The surface that this binder covered was mostly loops, rich in charged and aromatic side chains, with a little strand and helix among them. It belonged to the methane oxygenase PmoA from Acidobacteriota, and our binder was a miniprotein of 66 residues. Every structure and binding outcome here came from computation, and none was measured.

The target sequence was: MLPATAQMEWRELPGGRVEVLDAGRPALVYNAGPQLPAGVPEHRRRCCYIFPVFTPGGVSVLDDFPKDHYHHHGLFWAWPVVETPSGRFDLWMYRGIEHRFEGWIRRDPREGAAQLVAENGWYVKDARIVREVAEILVHPAKGDERRIDVTLEWEALKEPVTLRGSQEEGKSYGGFSARFAPREGTVIRSSEGPVTRDEDLVRHRWAELEAVYGGRRAVLRITPHESNPGAPYQWCLREYGFVGASFPGRTAESNGYTLQPGVPLRLRFTVTVADVR

The starting binder was: MYENLTAKEFEKLAKEAFKKGKEKDGKEVLEEARKKGLDLDYHKIFGENTSQEKINEELEKQFDHV

The two are predicted to dock like this:
């Protein structure tokens, strides 16, 4: 009989997707290949994101291609402003730039967790301008809670690439984000306590959304690592079901981060997803 | 005013507001439904023949989007 940690597995699904199983129960899916639901325009296709994500009890808390925001995709990472010497592009909406899956670096067990390590690229037309590495460690559930560690690494390949959040007044969304499924009784909390209205540009060490999904109460929390450049981050929080850790954020002194060729940027996030009694 | 409304009731209110050209009222109804986490059928609001892409363009420009 295998130990509980030896039951962390992964399997391929149609459409270039990889499912992680925890003792035979779905934990999450990484969408390496491009996804395009029926009725969605071709240019809205998307890859290189995590959806669905399940609590240990099987509650799916996130959404993909929501009817009001086709560009929200479970747990995803992107920027509305990506600047190079040759242009300005929108990776949030895939306007002039898009993610593409390049291949698997590794899919071995690690520290008792299922590990997926994907290499992705950011493309302007057919030119790859950024190398992205996404490492996803899915830990065995402990009681009602599952921990997922996401490490993201970016490196500009030839020219400097500047990342910025939204340039709209009072906003700076861009970075590591979650979009939540339809639900009831939404409660947003941060490291500073309850969040009772939509927020922008407020720093927190972590934020979470708790709600009821088909009669089942669940919570998902995003905790950027304290060692990340620029932490603690500003956040974009929405009662309609969005929790985003903003990097590089927006202050009076700075609103961008430039990837220099040969100098990778690495950011780490802990995601916890739990059933709530 | 919007307490205890179902998704279908929000759809009806929004449809009537937009049909009468009361765009601000329609937006308010939709925003409230979104904050409540409801899953609305926008074709029932804007018309069965309206493309989802056109619906998304309308929503993107008018509401608080990220």
């Amino acid at each position: 009989m295998l130990p509980a940690t030896a039951q962390m597995e992964w399997r391929e699904l149609p459409g270039g997707r990889v499912e992680v199983l925890d003792a035979g129960r779905p934990a999450l899916v990484y969408n390496a290949g491009p996804q395009l639901p029926a009725g969605v325009p071709e240019h809205r296709r998307r890859c290189c994101y995590i959806f669905p994500v399940f609590t240990p009890g099987g509650v799916s808390v996130l959404d993909d291609f929501p009817k009001d925001h086709y560009h929200h995709h479970g747990l995803f990472w992107a920027w509305p402003v990506v600047e190079t010497p040759s242009g300005r592009f929108d990776l949030w909406m895939y306007r002039g730039i898009e993610h593409r899956f390049e291949g698997w670096i590794r899919r071995d067990p690690r520290e008792g967790a299922a590990q997926l390590v994907a290499e992705n690229g950011w493309y302007v037309k057919d030119a790859r301008i950024v190398r992205e590495v996404a490492e996803i460690l899915v830990h065995p559930a402990k009681g009602d809670e599952r921990r997922i560690d996401v490490t993201l690494e970016w490196e500009a390949l030839k020219e400097p690439v500047t990342l910025r959040g939204s340039q709209e007044e009072g906003k700076s969304y861009g970075g590591f984000s979650a979009r939540f499924a339809p639900r009831e009784g939404t409660v947003i909390r941060s490291s500073e306590g309850p969040v009772t209205r939509d927020e922008d540009l407020v720093r927190h060490r972590w934020a979470e959304l708790e709600a009821v999904y088909g009669g089942r109460r669940a919570v998902l929390r995003i905790t950027p690592h304290e060692s990340n450049p620029g932490a603690p981050y500003q956040w974009c929080l929405r009662e309609y079901g969005f929790v985003g850790a903003s990097f590089p954020g927006r202050t009076a002194e700075s609103n961008g981060y430039t990837l220099q060729p040969g100098v990778p940027l690495r950011l780490r996030f802990t995601v916890t997803v739990a059933d709530v009694r | 005013m919007y307490e205890n409304l179902t998704a279908k009731e929000f759809e009806k209110l929004a449809k009537e507001a937009f049909k009468k050209g009361k765009e601000k009222d329609g937006k308010e109804v939709l925003e409230e439904a979104r904050k409540k986490g409801l899953d609305l059928d926008y074709h029932k609001i804007f018309g069965e023949n309206t493309s989802q892409e056109k619906i998304n363009e309308e929503l993107e420009k008018q509401f608080d989007h990220v």

In the starting model, the binder's second helix and the following loop lay near target residues D68, P182, R183 and Y240. Its fourth helix ran along target K67 to Y70, and its tail reached toward K171, Y173 and R238. Each step made one replacement in the running best, which at first was this design.

We began with E53→R, and predicted affinity was severely compromised. The binder's E53, in the fourth helix, had rested against target P41. With arginine there, the complex could not be modelled with confidence. A longer, positive side chain may have suited that spot poorly, but one lost contact with a proline hardly explained so large a drop.

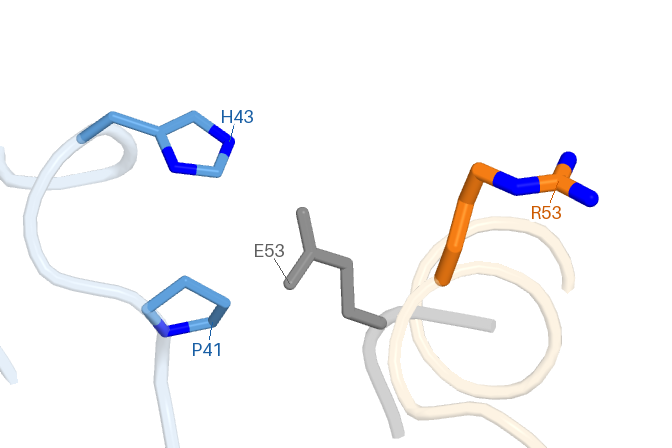
E53→R is overlaid on the earlier pose near target P41 and H43, with the old side chain gray, the new one orange and target residues blue. Throughout, dashed lines are the polar contacts of just the one model drawn; some don't hold up in repeat predictions, and the text doesn't count them.

Under D64→Y, the modelled interface became much weaker. In the binder's tail, D64 had formed salt bridges with target K171 and R238, despite the like charge of target D198 nearby. The tyrosine variant gave no reliable pose. A bulky, neutral ring could not form those bridges, so I inferred that this site called for a compact acid.

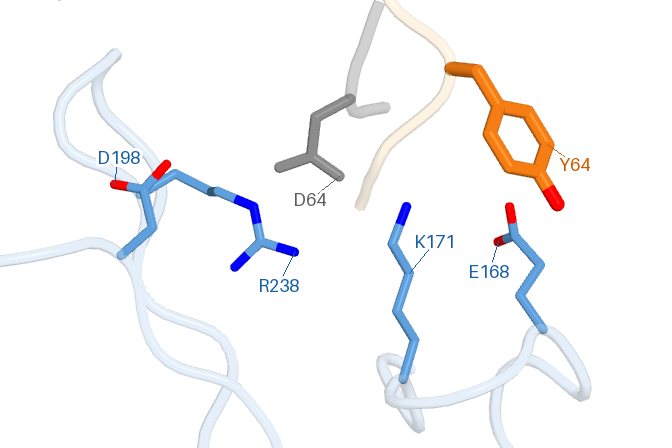
D64→Y is overlaid on the earlier pose among target E168, K171, D198 and R238.

Relative to the running best, G37→F seemed in the prediction to disfavor complex formation. The binder's G37, in the loop after the second helix, had made a backbone-to-backbone hydrogen bond with target R183. Where the phenylalanine variant would sit remained uncertain. Glycine allows close approaches and unusual backbone angles, and this bond may have needed either.

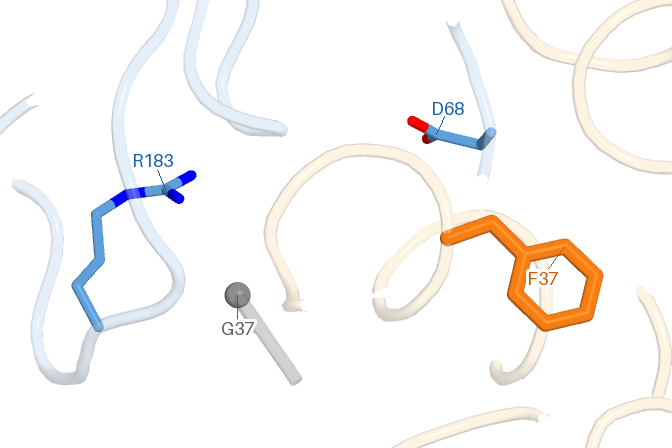
G37→F is overlaid on the earlier pose beside target D68 and R183.

The R34→K variant was predicted to bind less tightly than the running best. From the binder's second helix, R34 had paired with target D68 and lain against Y240. Lysine kept the charge, yet yielded no trustworthy arrangement of the complex. Arginine's broad, flat tip can engage an acid and an aromatic ring together, which perhaps mattered here.

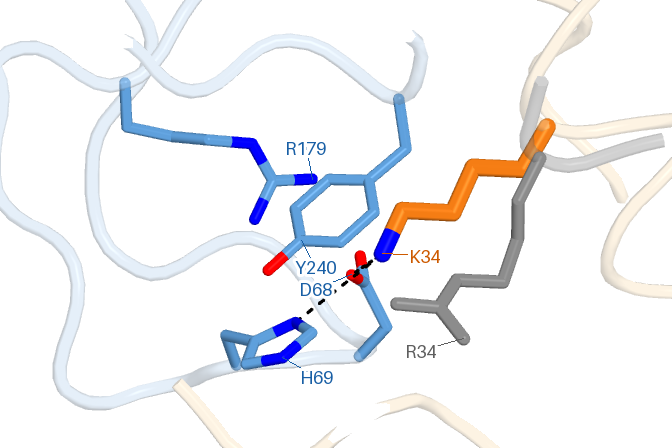
R34→K is shown with target D68, H69, R179 and Y240.

For G37→Q, the computed verdict was detrimental. Glutamine touched target P182, but the backbone bond to R183 was gone. Elsewhere, binder D39 lost contact with target P182 and binder L59 with target D68, while the backbone of binder D64 gained a hydrogen bond to target H69. Even a flexible side chain apparently unsettled the fit around this loop.

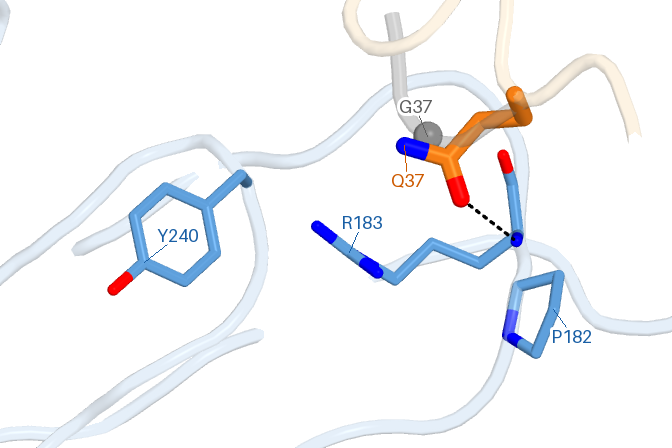
G37→Q is shown beside target P182, R183 and Y240.

V66→I left the binder, by prediction, no more or less sticky toward the target. Its terminal valine had nestled against target Y173, C236 and F242, with backbone hydrogen bonds to H71, H72 and W92. Isoleucine lost the W92 bond, kept the rest, and added packing against H72, R238 and Y240. Gains and losses may have cancelled, and valine stayed.

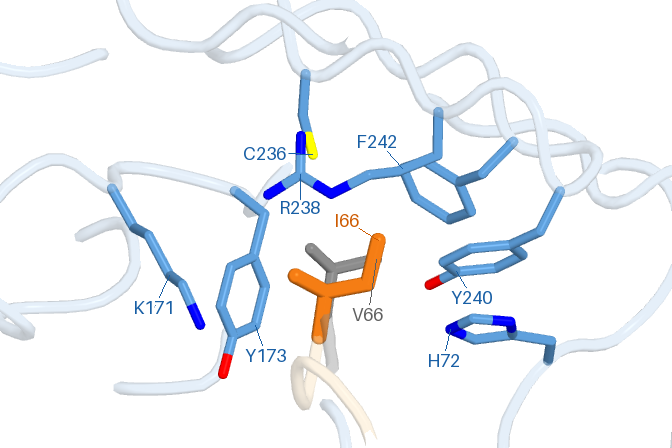
V66→I is shown among target H72, Y173, C236, R238, Y240 and F242.

With E53→D, predicted affinity was essentially unaltered. The shorter acid still met target P41, although binder Q52 slipped away from target Y70. Set beside the arginine result, this suggested that the position tolerated a shorter reach, provided it stayed acidic or modest in size. The starting design remained the running best.

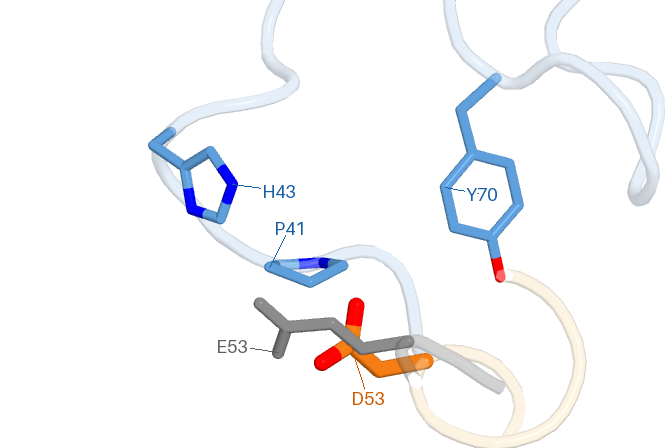
E53→D is shown near target P41, H43 and Y70.

Under Q52→D, the modelled interface became stronger. Glutamine, in the binder's fourth helix, had simply leaned on target Y70. Aspartate touched target G39, formed a salt bridge with K67, and made a hydrogen bond involving backbone with Y70. Binder D39 gave up its own bridge to target K67, while binder L59 now packed against that lysine. The short acid seemed a better-placed partner for K67, and this variant became the running best.

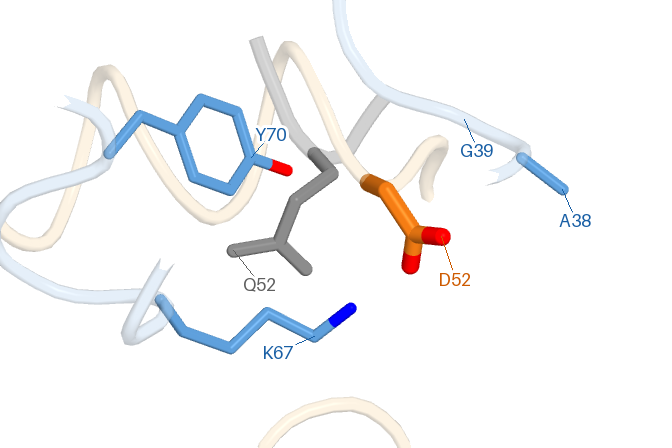
Q52→D is shown with target A38, G39, K67 and Y70.

Relative to that design, H65→K was predicted to favor complex formation. The histidine in the binder's tail had contacted target M93, and its backbone had hydrogen-bonded to K171. With lysine, the backbone bond went to target H71 instead. The new charge sat near target R95, also positive, and binder V66 lost its bond to target W92, so the contacts did not readily explain the gain. Attraction to nearby target acids D90 and E168 was one possibility. K65 was carried forward alongside D52.

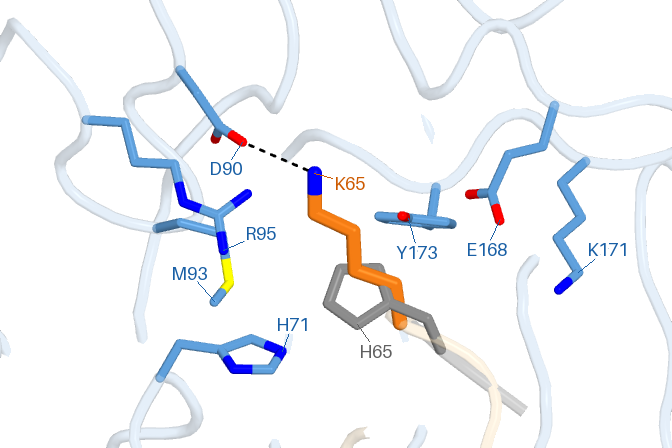
H65→K is shown among target H71, D90, M93, R95, E168, K171 and Y173.

The N56→A variant was expected to bind less tightly than the running best. In this design, the fourth helix used N56 to hydrogen-bond with target R44 and the backbone of K67, while also resting on Y70. Alanine preserved only the Y70 contact. That pointed to the amide, which can both donate and accept hydrogen bonds, as the useful part of the residue.

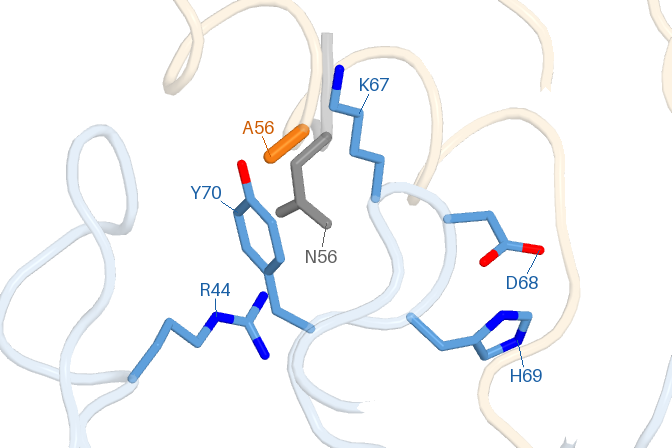
N56→A is shown beside target R44, K67, D68, H69 and Y70.

On K65→E, the computed verdict was unfavorable. The backbone bond to target H71 disappeared, glutamate only grazed target H69, and neighboring binder D64 lost its salt bridge with target R238. One might have expected an acid to do well near target R95. Instead, the charge reversal seemed to shift the tail, and lysine was retained.

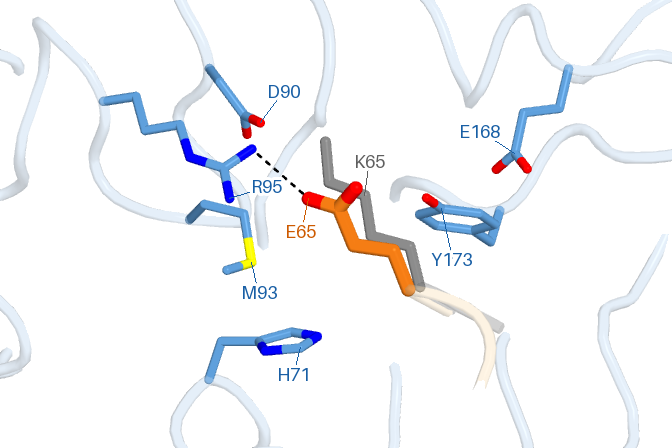
K65→E is shown with target H71, D90, M93, R95, E168 and Y173.

D52→F made the binder far less sticky in the prediction. Phenylalanine still touched target G39, but both the salt bridge to K67 and the hydrogen bond with Y70 vanished. Together with the glutamine comparison, this suggested that polar pairing counted for more here than bulk.

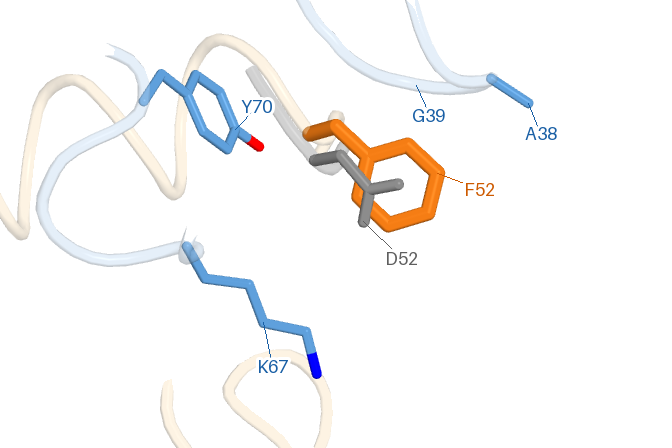
D52→F is shown near target A38, G39, K67 and Y70.

With G37→D, predicted affinity was heavily compromised. Aspartate lay against target R183, but formed no salt bridge and lost glycine's backbone bond. Binder K35 also parted from target E239, and binder Y42 from target K67. Aromatic, neutral polar and acidic replacements had now all fared worse, so the likeliest problem was having a side chain here at all.

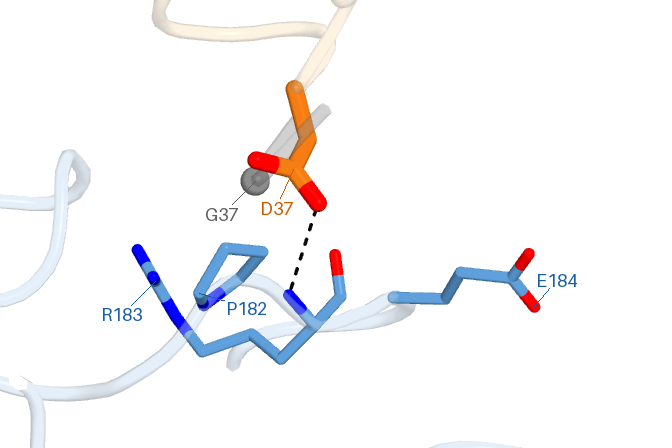
G37→D is shown beside target P182, R183 and E184.

Under D39→E, the modelled interface became neither stronger nor weaker. Both acids, in this binder loop, rested on target P182. Position 39 had already ceded target K67 to binder D52, so extra length presumably had little to gain or disturb. Aspartate stayed.

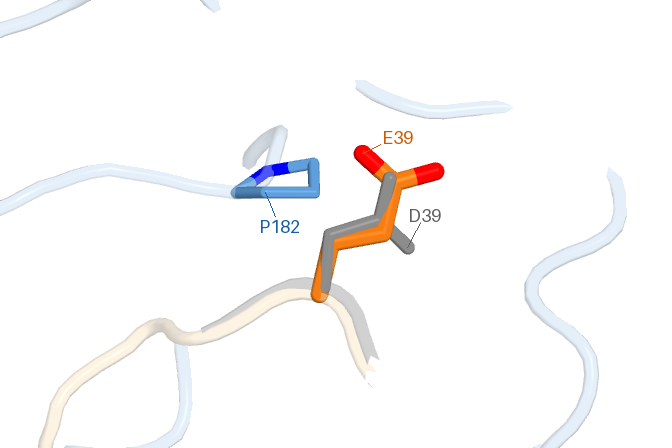
D39→E is shown next to target P182.

The best design overall therefore carried Q52→D and H65→K. It was predicted to bind far better than the starting design, with a confidently modelled interface.

Its sequence was: MYENLTAKEFEKLAKEAFKKGKEKDGKEVLEEARKKGLDLDYHKIFGENTSDEKINEELEKQFDKV

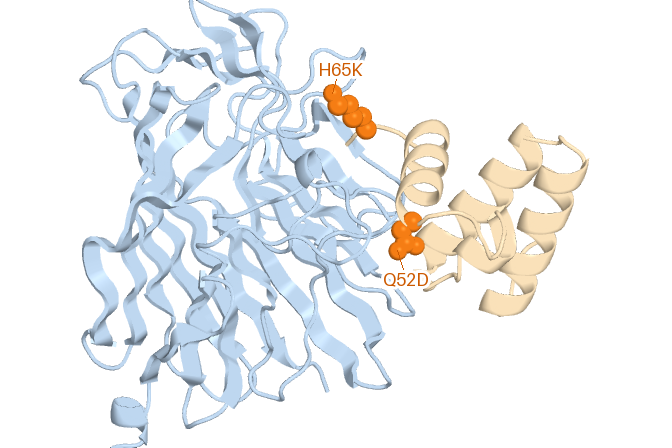
The final complex is shown with the target pale blue, the binder pale orange, and the side chains that differ from the start as orange spheres.

So what did this target want from a binder? The predictions favored arginine at binder position 34, against target D68 and Y240, and glycine at 37, with its backbone bonded to target R183. On the fourth helix, they favored aspartate at 52 for target K67 and Y70, and asparagine at 56 for target R44 and the K67 backbone. In the tail, they favored aspartate at 64 for target K171 and R238, and lysine at 65. Position 66 accepted valine or isoleucine against target Y173, C236 and F242, and either acid served at 39 and 53.

The choices to avoid, by the same predictions, were side chains at binder position 37, aromatic rings at 52 or 64, arginine at 53, alanine at 56, glutamate at 65, and even the conservative lysine at 34.